# Editing a minibinder against a pyridoxamine 5'-phosphate oxidase family protein

The target is a pyridoxamine 5'-phosphate oxidase family protein from Cellvibrionales.

Target sequence: MNAKLKGPWSEQQIADFFAESVFPLRLAAVAPDGFPVVASLWYLLQGDTLHCVSHQDSRLIGLLRDNDRVGFELAPNEPPYHGVRGQGIATLSPLGERDTLEKLLVRYLGDTNSTLAQWLLSRQAEEILIAIKPSRLFSWDYRQRMEDVAT

Starting binder: SKSMTDKQIKELAEALVEFLKEDNFNTKNAQYIIDFAMNMAKKELKDLLLLVVKEAGLDITEAQIEALADDDEQQQKLIEFIIEYVASQ

Predicted starting complex, target first:
């Protein structure tokens, strides 16, 4: 990643955290009136970018077409406290024949065989890929500090 | 008429939650369901709800589902019934 890093985690530790976590990413976008809008999205990390999908007619896609600057956070809401937040630029493109949606369905639903998963796949032609390139990443991890004290 | 009754909205809410459970969607917190629906385009949400109606065999017409998309009061009732049903689980 070409992002500026702050906090205890290396680039690889941040990547491992994104890969292991299956709760939604919280994404902040900027509306034309200047108010922030927050959404929860399924994500996956592919290379150095976070990938999400959303329908071409969704409000979120409309906001991102107008302003491509985003903030985001991935963290559990319970102890021990650890996580990543960041900022970046969202690039939009048609999902096309990419397997991003299939991979997201496996991550979050376990497979692609369910009625919901098959319905979502049948609509892939209407999906937009949101590719987020982080410019800044901030990690925190109080688990390791507590463990070091205990030993 | 095009409006759903409270009973129909309640049945739709309960069917939606059960539909998502069968697909391993996390339904323990109603917020995940509401966020999922609110992030969808109106057309996409309409089509999902029609699928739920069909799968659950509900006595709800396509015209009633289309009217729901533009009726804030019915949408609010749907959300309230989703919250109530999830809490009762």
């Amino acid at each position: 990643m070409n992002a500026k890093l702050k906090g205890p985690w290396s680039e690889q530790q941040i990547a491992d955290f994104f890969a292991e976590s299956v709760f939604p990413l919280r994404l902040a976008a900027v509306a034309p009136d200047g108010f922030p809008v927050v959404a929860s999205l399924w994500y996956l990390l592919q290379g150095d970018t976070l990938h999400c999908v959303s329908h071409q007619d969704s409000r979120l896609i409309g906001l991102l077409r107008d302003n491509d600057r985003v903030g985001f956070e991935l963290a559990p809401n319970e102890p021990p406290y650890h996580g990543v937040r960041g900022q970046g630029i969202a690039t939009l493109s048609p999902l096309g024949e990419r397997d991003t949606l299939e991979k997201l369905l496996v991550r979050y639903l376990g497979d692609t065989n369910s009625t919901l998963a098959q319905w979502l796949l049948s609509r892939q032609a209407e999906e937009i890929l949101i590719a987020i390139k982080p410019s800044r990443l901030f990690s925190w991890d109080y688990r390791q500090r507590m463990e070091d004290v205990a030993t | 008429s095009k409006s759903m009754t409270d009973k129909q909205i309640k049945e739709l809410a309960e069917a939606l939650v059960e539909f998502l459970k069968e697909d391993n969607f996390n339904t323990k917190n109603a917020q995940y369901i509401i966020d999922f629906a609110m992030n969808m385009a109106k057309k996409e949400l309409k089509d999902l709800l029609l699928l739920v109606v069909k799968e659950a065999g509900l006595d709800i017409t396509e015209a009633q589902i289309e009217a729901l998309a533009d009726d804030d009061e019915q949408q609010q009732k749907l959300i309230e019934f989703i919250i109530e049903y999830v809490a009762s689980q």

All structures and binding effects here are computed predictions, and none is a measurement.

## Around the target's H55, L116 and W119

For the A41T and L48Y mutant, predicted binding holds steady. The binder's loop residue 41 keeps the target's H55 and D57 and adds S58, while Y48 in helix 3 extends from the target's W119 to L116. The extra contacts bring no net benefit, so the starting binder remains the working design.

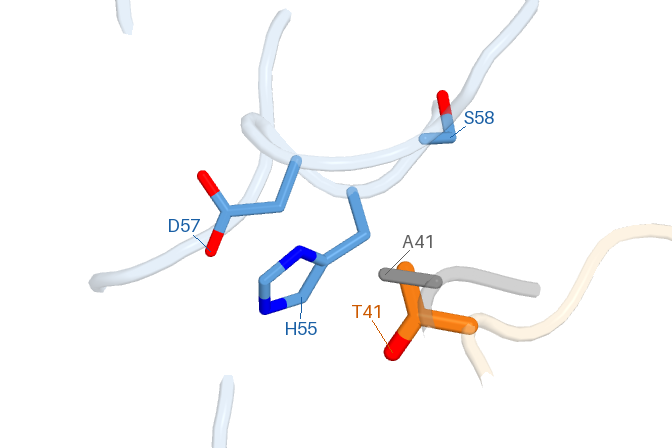
A41T beside the target's H55, D57 and S58, with the old side chain gray, the new one orange and target residues blue. In every panel, a dashed line is a polar contact in that particular model; only those that persist from model to model count as bonds in the text.

With F19H and L51N in place, the binder is predicted to underperform the working design. F19 in helix 1 rests against the target's T115 and L116, and L51 in helix 3 against W119. The mutant cannot be placed reliably, plausibly because polar side chains suit this greasy patch poorly.

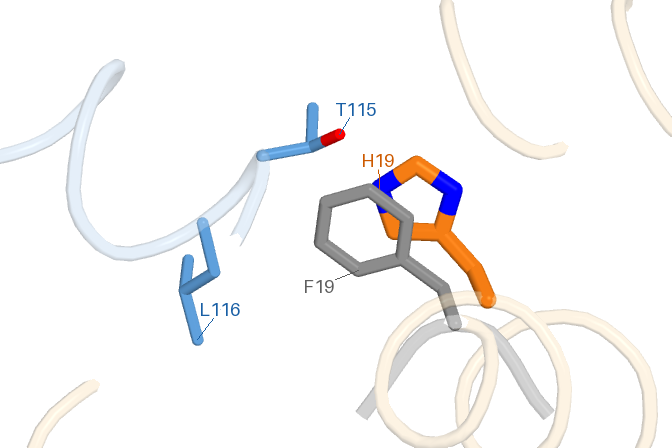
F19H with the target's T115 and L116.

Given E44K and D47P, the binder is predicted to bind worse. E44 touches the target's H55 and lies near the like-charged E127, so lysine looks attractive. But proline removes D47's salt bridge to the target's R123 and may distort helix 3. No dependable complex emerges to separate these effects.

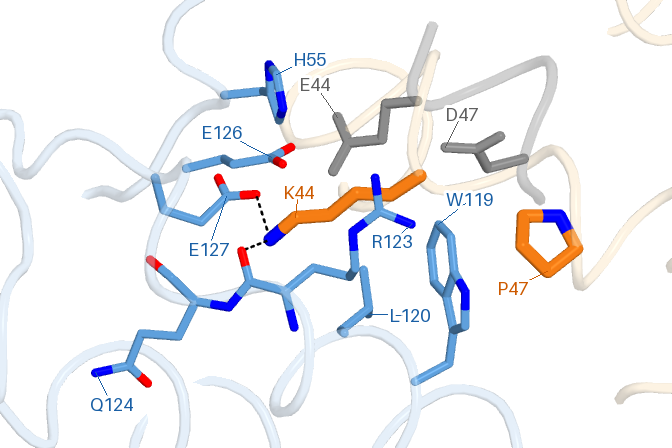
E44K and D47P near the target's H55, R123 and E127.

Together, M40F and E44F reduce predicted binding. The flexible loop residue M40 lies against the target's W119, and E44 against H55. Two rigid rings may crowd this region, though the mutant's position is too uncertain to tell.

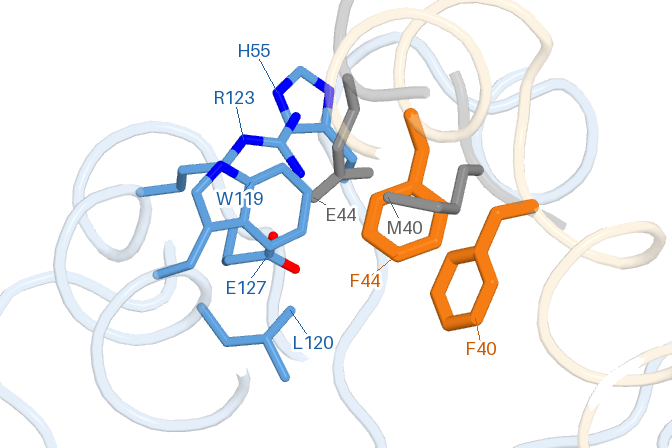
M40F and E44F near the target's H55, W119 and R123.

For A41L with E44N, the prediction is a loss of affinity. Leucine adds bulk where alanine meets the target's H55 and D57, and asparagine removes the charge near E127. Again the binding mode is unresolved. None of the mutants so far is carried forward.

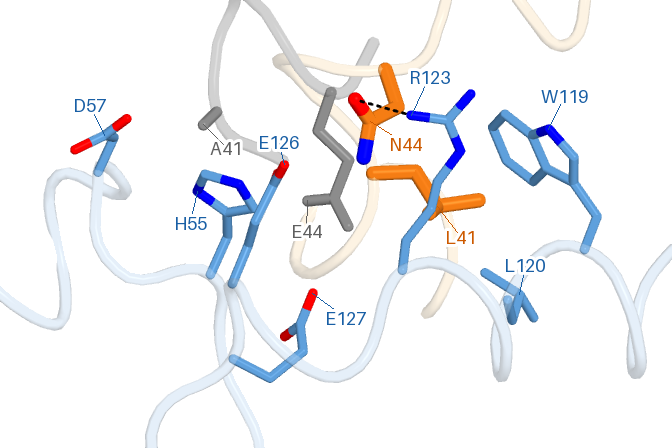
A41L and E44N near the target's H55, D57 and E127.

## The end of the binder's first helix

D23N and N24G send predicted binding sharply upward, and both enter the working design. Like the aspartate, N23 sits against the target's S114 and L116 and hydrogen-bonds to the backbone of T115 and L116. G24 gives up a hydrogen bond to the target's L109 backbone and only grazes Y108 and L109. The contacts do not explain the gain. A neutral amide may be easier to bury, or a smaller residue 24 may relieve strain.

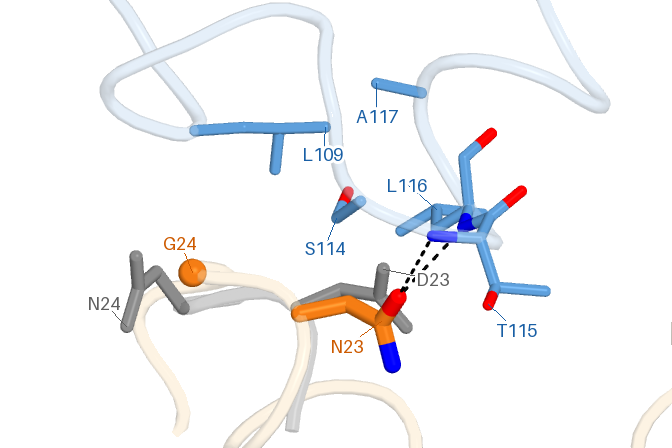
D23N and N24G beside the target's L109, S114, T115 and L116.

## The binder's other helices and outer surface

For the K54E and I79V mutant, the computed strength of binding persists, and the working design stands. These positions, in helices 3 and 5, have no lasting contact with the target before or after, which probably explains why even a charge reversal passes unnoticed.

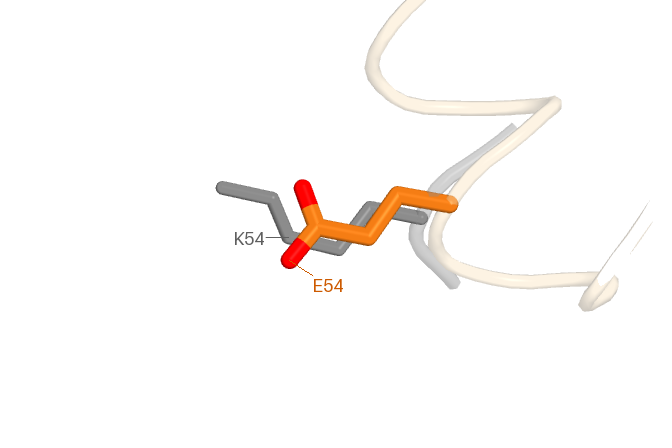
K54E, with no target residue close enough to draw.

With N39G and L48F, the binder is predicted to outperform the working design, and both edits are kept. In helix 2, residue 39 loses its hydrogen bond to the target's S40 backbone and its contact with L41, and now just brushes S54 and S58. F48 spans the target's L116 and W119, where leucine reached only W119, and the binder's M40 loses contact with W119. Broader hydrophobic cover is a plausible benefit, although tyrosine made the same contacts without a gain, alongside A41T in the starting binder.

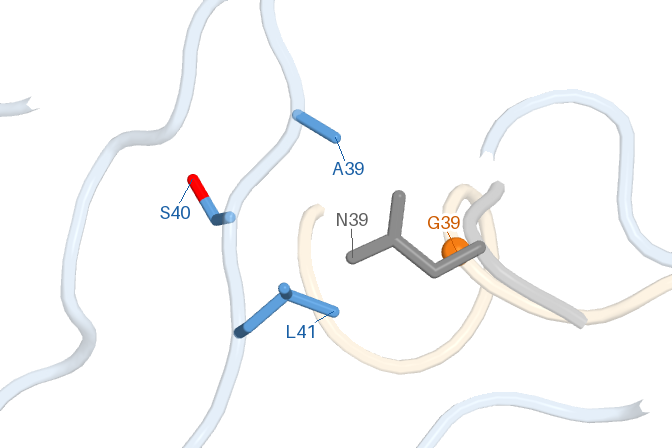
N39G beside the target's A39, S40 and L41.

If the binder is given K7A and A69L, it is expected to bind no differently. Both sites, in helices 1 and 4, stay clear of the target, and neither edit is kept.

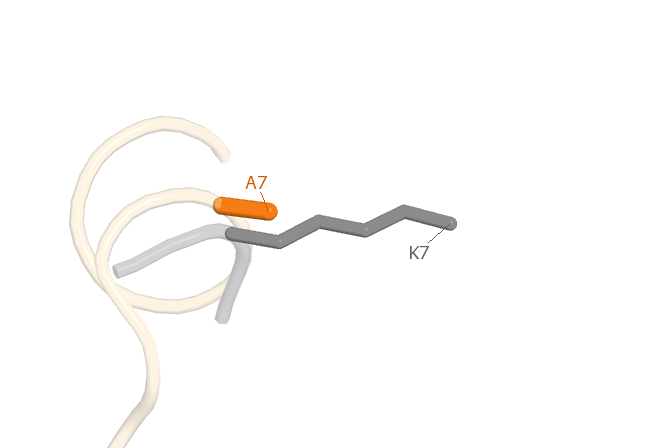
K7A, with no target residue in range.

D59N and A63E do not alter predicted binding and are also left behind. They remove a negative charge from a loop and add one to helix 4, without engaging the target at either site.

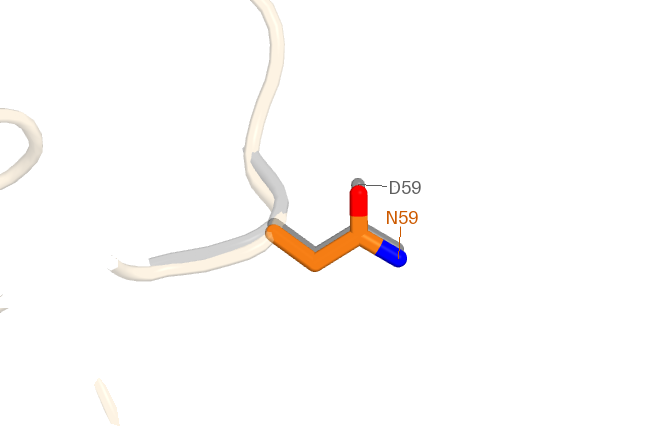
D59N, with no target residue nearby to show.

## Along the target helix from T115 to R123

For N23S with F48L, the computed outcome is lower affinity, so the pair is dropped. Serine still touches the target's L116 but loses S114 and both backbone hydrogen bonds, perhaps because it is too short. L48 retreats to W119 alone. The binder's M40 regains the target's W119 and L51 reaches T115, without making up the difference.

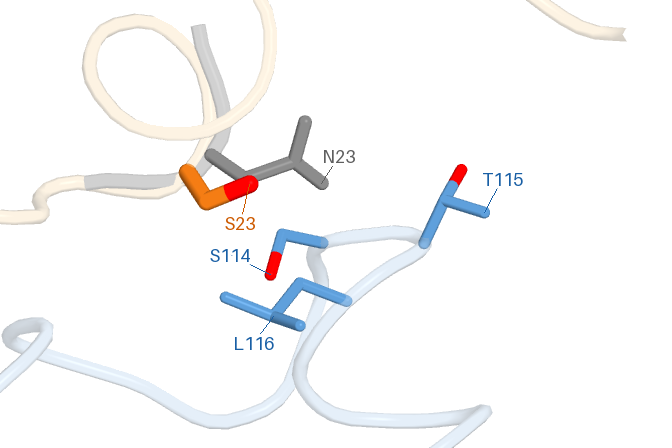
N23S beside the target's S114, T115 and L116.

F48L with A63E moves predicted binding downward, and F48 stays. Residue 48 again loses the target's L116, and the deficit remains even though the binder's M40 touches W119 and E44 forms a salt bridge with R123. Since A63E is away from the interface and appeared harmless earlier, the missing ring is the likely cause. It could account for the previous mutant's loss too.

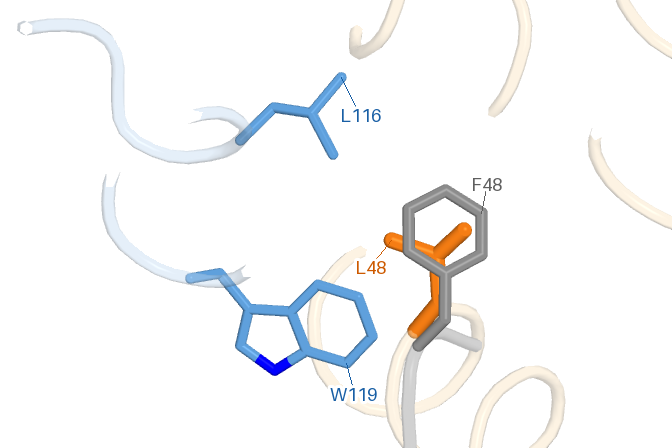
F48L against the target's L116 and W119.

For the E44I and L51Y mutant, predicted binding strength shrinks greatly, and it is set aside. I44 keeps the target's H55 and adds W119, Y51 keeps W119 and adds T115, and the binder's K43 gains a salt bridge to D57. These contacts do not explain the loss. Isoleucine may sit badly beside the target's charged residues, or tyrosine may be too bulky.

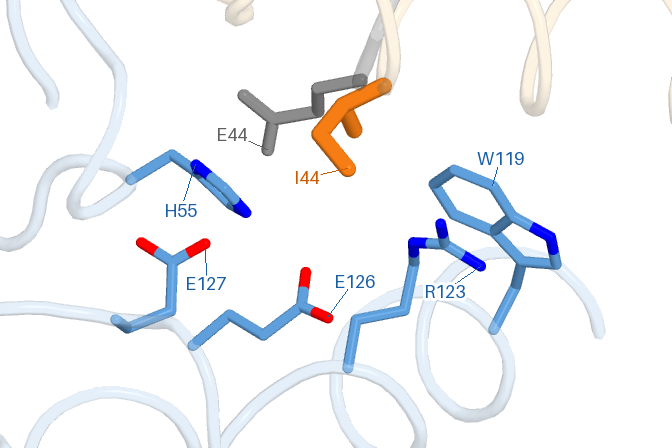
E44I among the target's H55, W119, R123 and E127.

## Helix 2 and the stretches flanking it

With F25Y and N29Q in place, the binder is predicted to fall far short of the working design. The loop residue F25 nestles against the target's W42 and L109, whereas N29 only skims N77. Burying a hydroxyl at 25 could be costly, but without a trustworthy bound structure that remains a guess. Neither edit is kept.

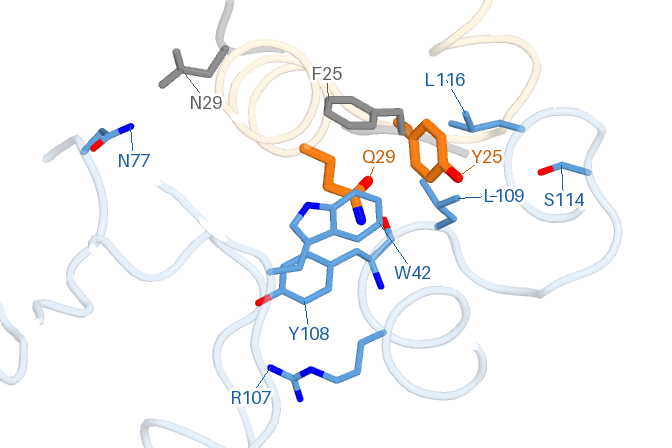
F25Y and N29Q, laid onto the earlier design's pose, near the target's W42, N77 and L109.

Given N23M and F36L, the binder is predicted to bind much worse, so both are discarded. Methionine cannot replace the amide's hydrogen bonds to the target's T115 and L116 backbone. Leucine removes a ring from helix 2 that, in the working design, meets the target's W42 and L120. The mutant has no convincing placement, and either edit could be responsible.

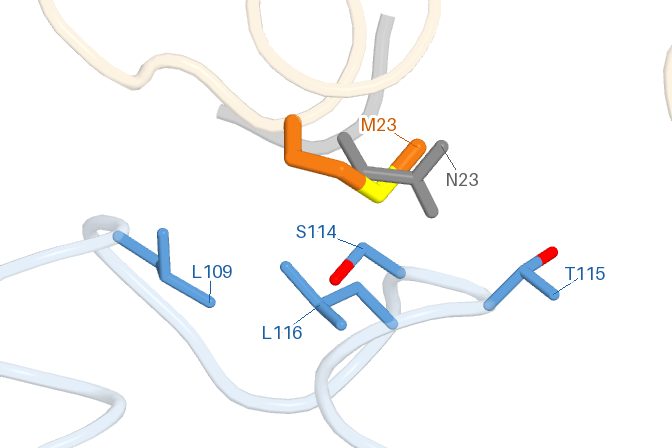
N23M near the target's L109, S114, T115 and L116.

G24A and A41G leave predicted binding about level, and the working design is unchanged. A24 makes firmer contact with the target's L109, while G41 only brushes H55, D57 and S58. The effects may cancel, or both loop positions may simply accept either small residue.

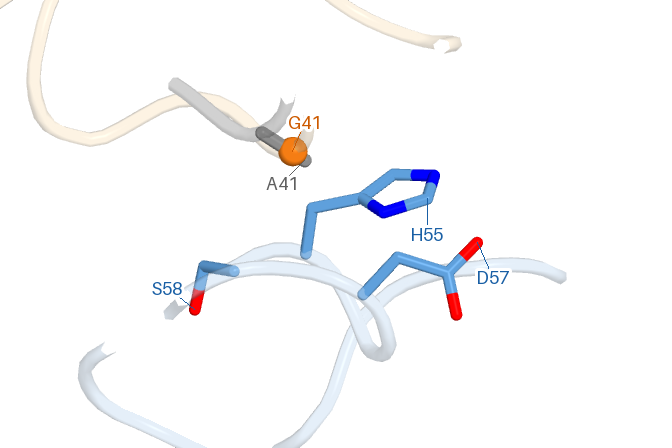
A41G beside the target's H55, D57 and S58.

For N29P with M38D, the prediction is a gain of affinity, and both are adopted. P29 loses the faint contact with the target's N77, residue 38 stays off the target, and the binder's Y32 loses the target's F23. The contacts offer no explanation. Proline might stiffen the loop before helix 2, and aspartate might suit solvent better than methionine.

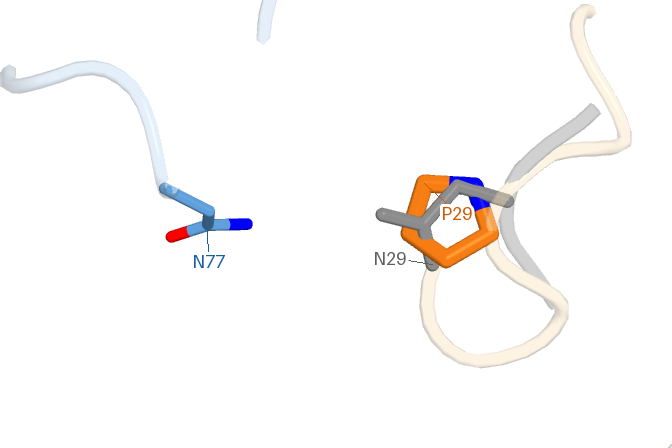
N29P near the target's N77.

## What this target wants from a binder

The best design carries D23N, N24G, N29P, M38D, N39G and L48F. It has a confidently modelled interface and is predicted to bind far better than the starting binder.

Final sequence: SKSMTDKQIKELAEALVEFLKENGFNTKPAQYIIDFADGMAKKELKDFLLLVVKEAGLDITEAQIEALADDDEQQQKLIEFIIEYVASQ

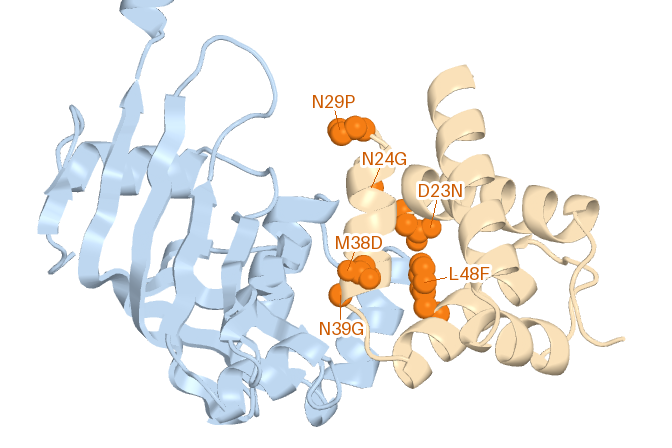
The final complex, with the target pale blue, the binder pale orange and side chains that differ from the start as orange spheres.

The predictions favor hydrophobic cover for the target's L116 and W119, supplied by the binder's F19, F48 and L51, with the clearest evidence for phenylalanine over leucine at 48. A second hydrophobic patch puts the binder's F25 against the target's W42 and L109, F36 against W42, and Y32 against P24.

Among polar contacts, they favor asparagine at binder position 23, hydrogen-bonding to the target's T115 and L116 backbone, and aspartate at 47, paired with R123. The binder's D35 also hydrogen-bonds to the target's S40, and E55 touches T115, though neither was edited. Small residues suit binder positions 24, 39 and 41, and P29 and D38 are favored as a pair.

The predictions disfavor mutants that put polar groups into the hydrophobic patches, shrink F36 or F48, remove the amide at 23 or place proline at 47. Every mutant replacing the binder's E44 is also predicted to fare worse, despite that residue's proximity to the target's E127. Because edits came in pairs, most of these individual preferences are inferences, and extra contacts alone are a poor guide to predicted binding.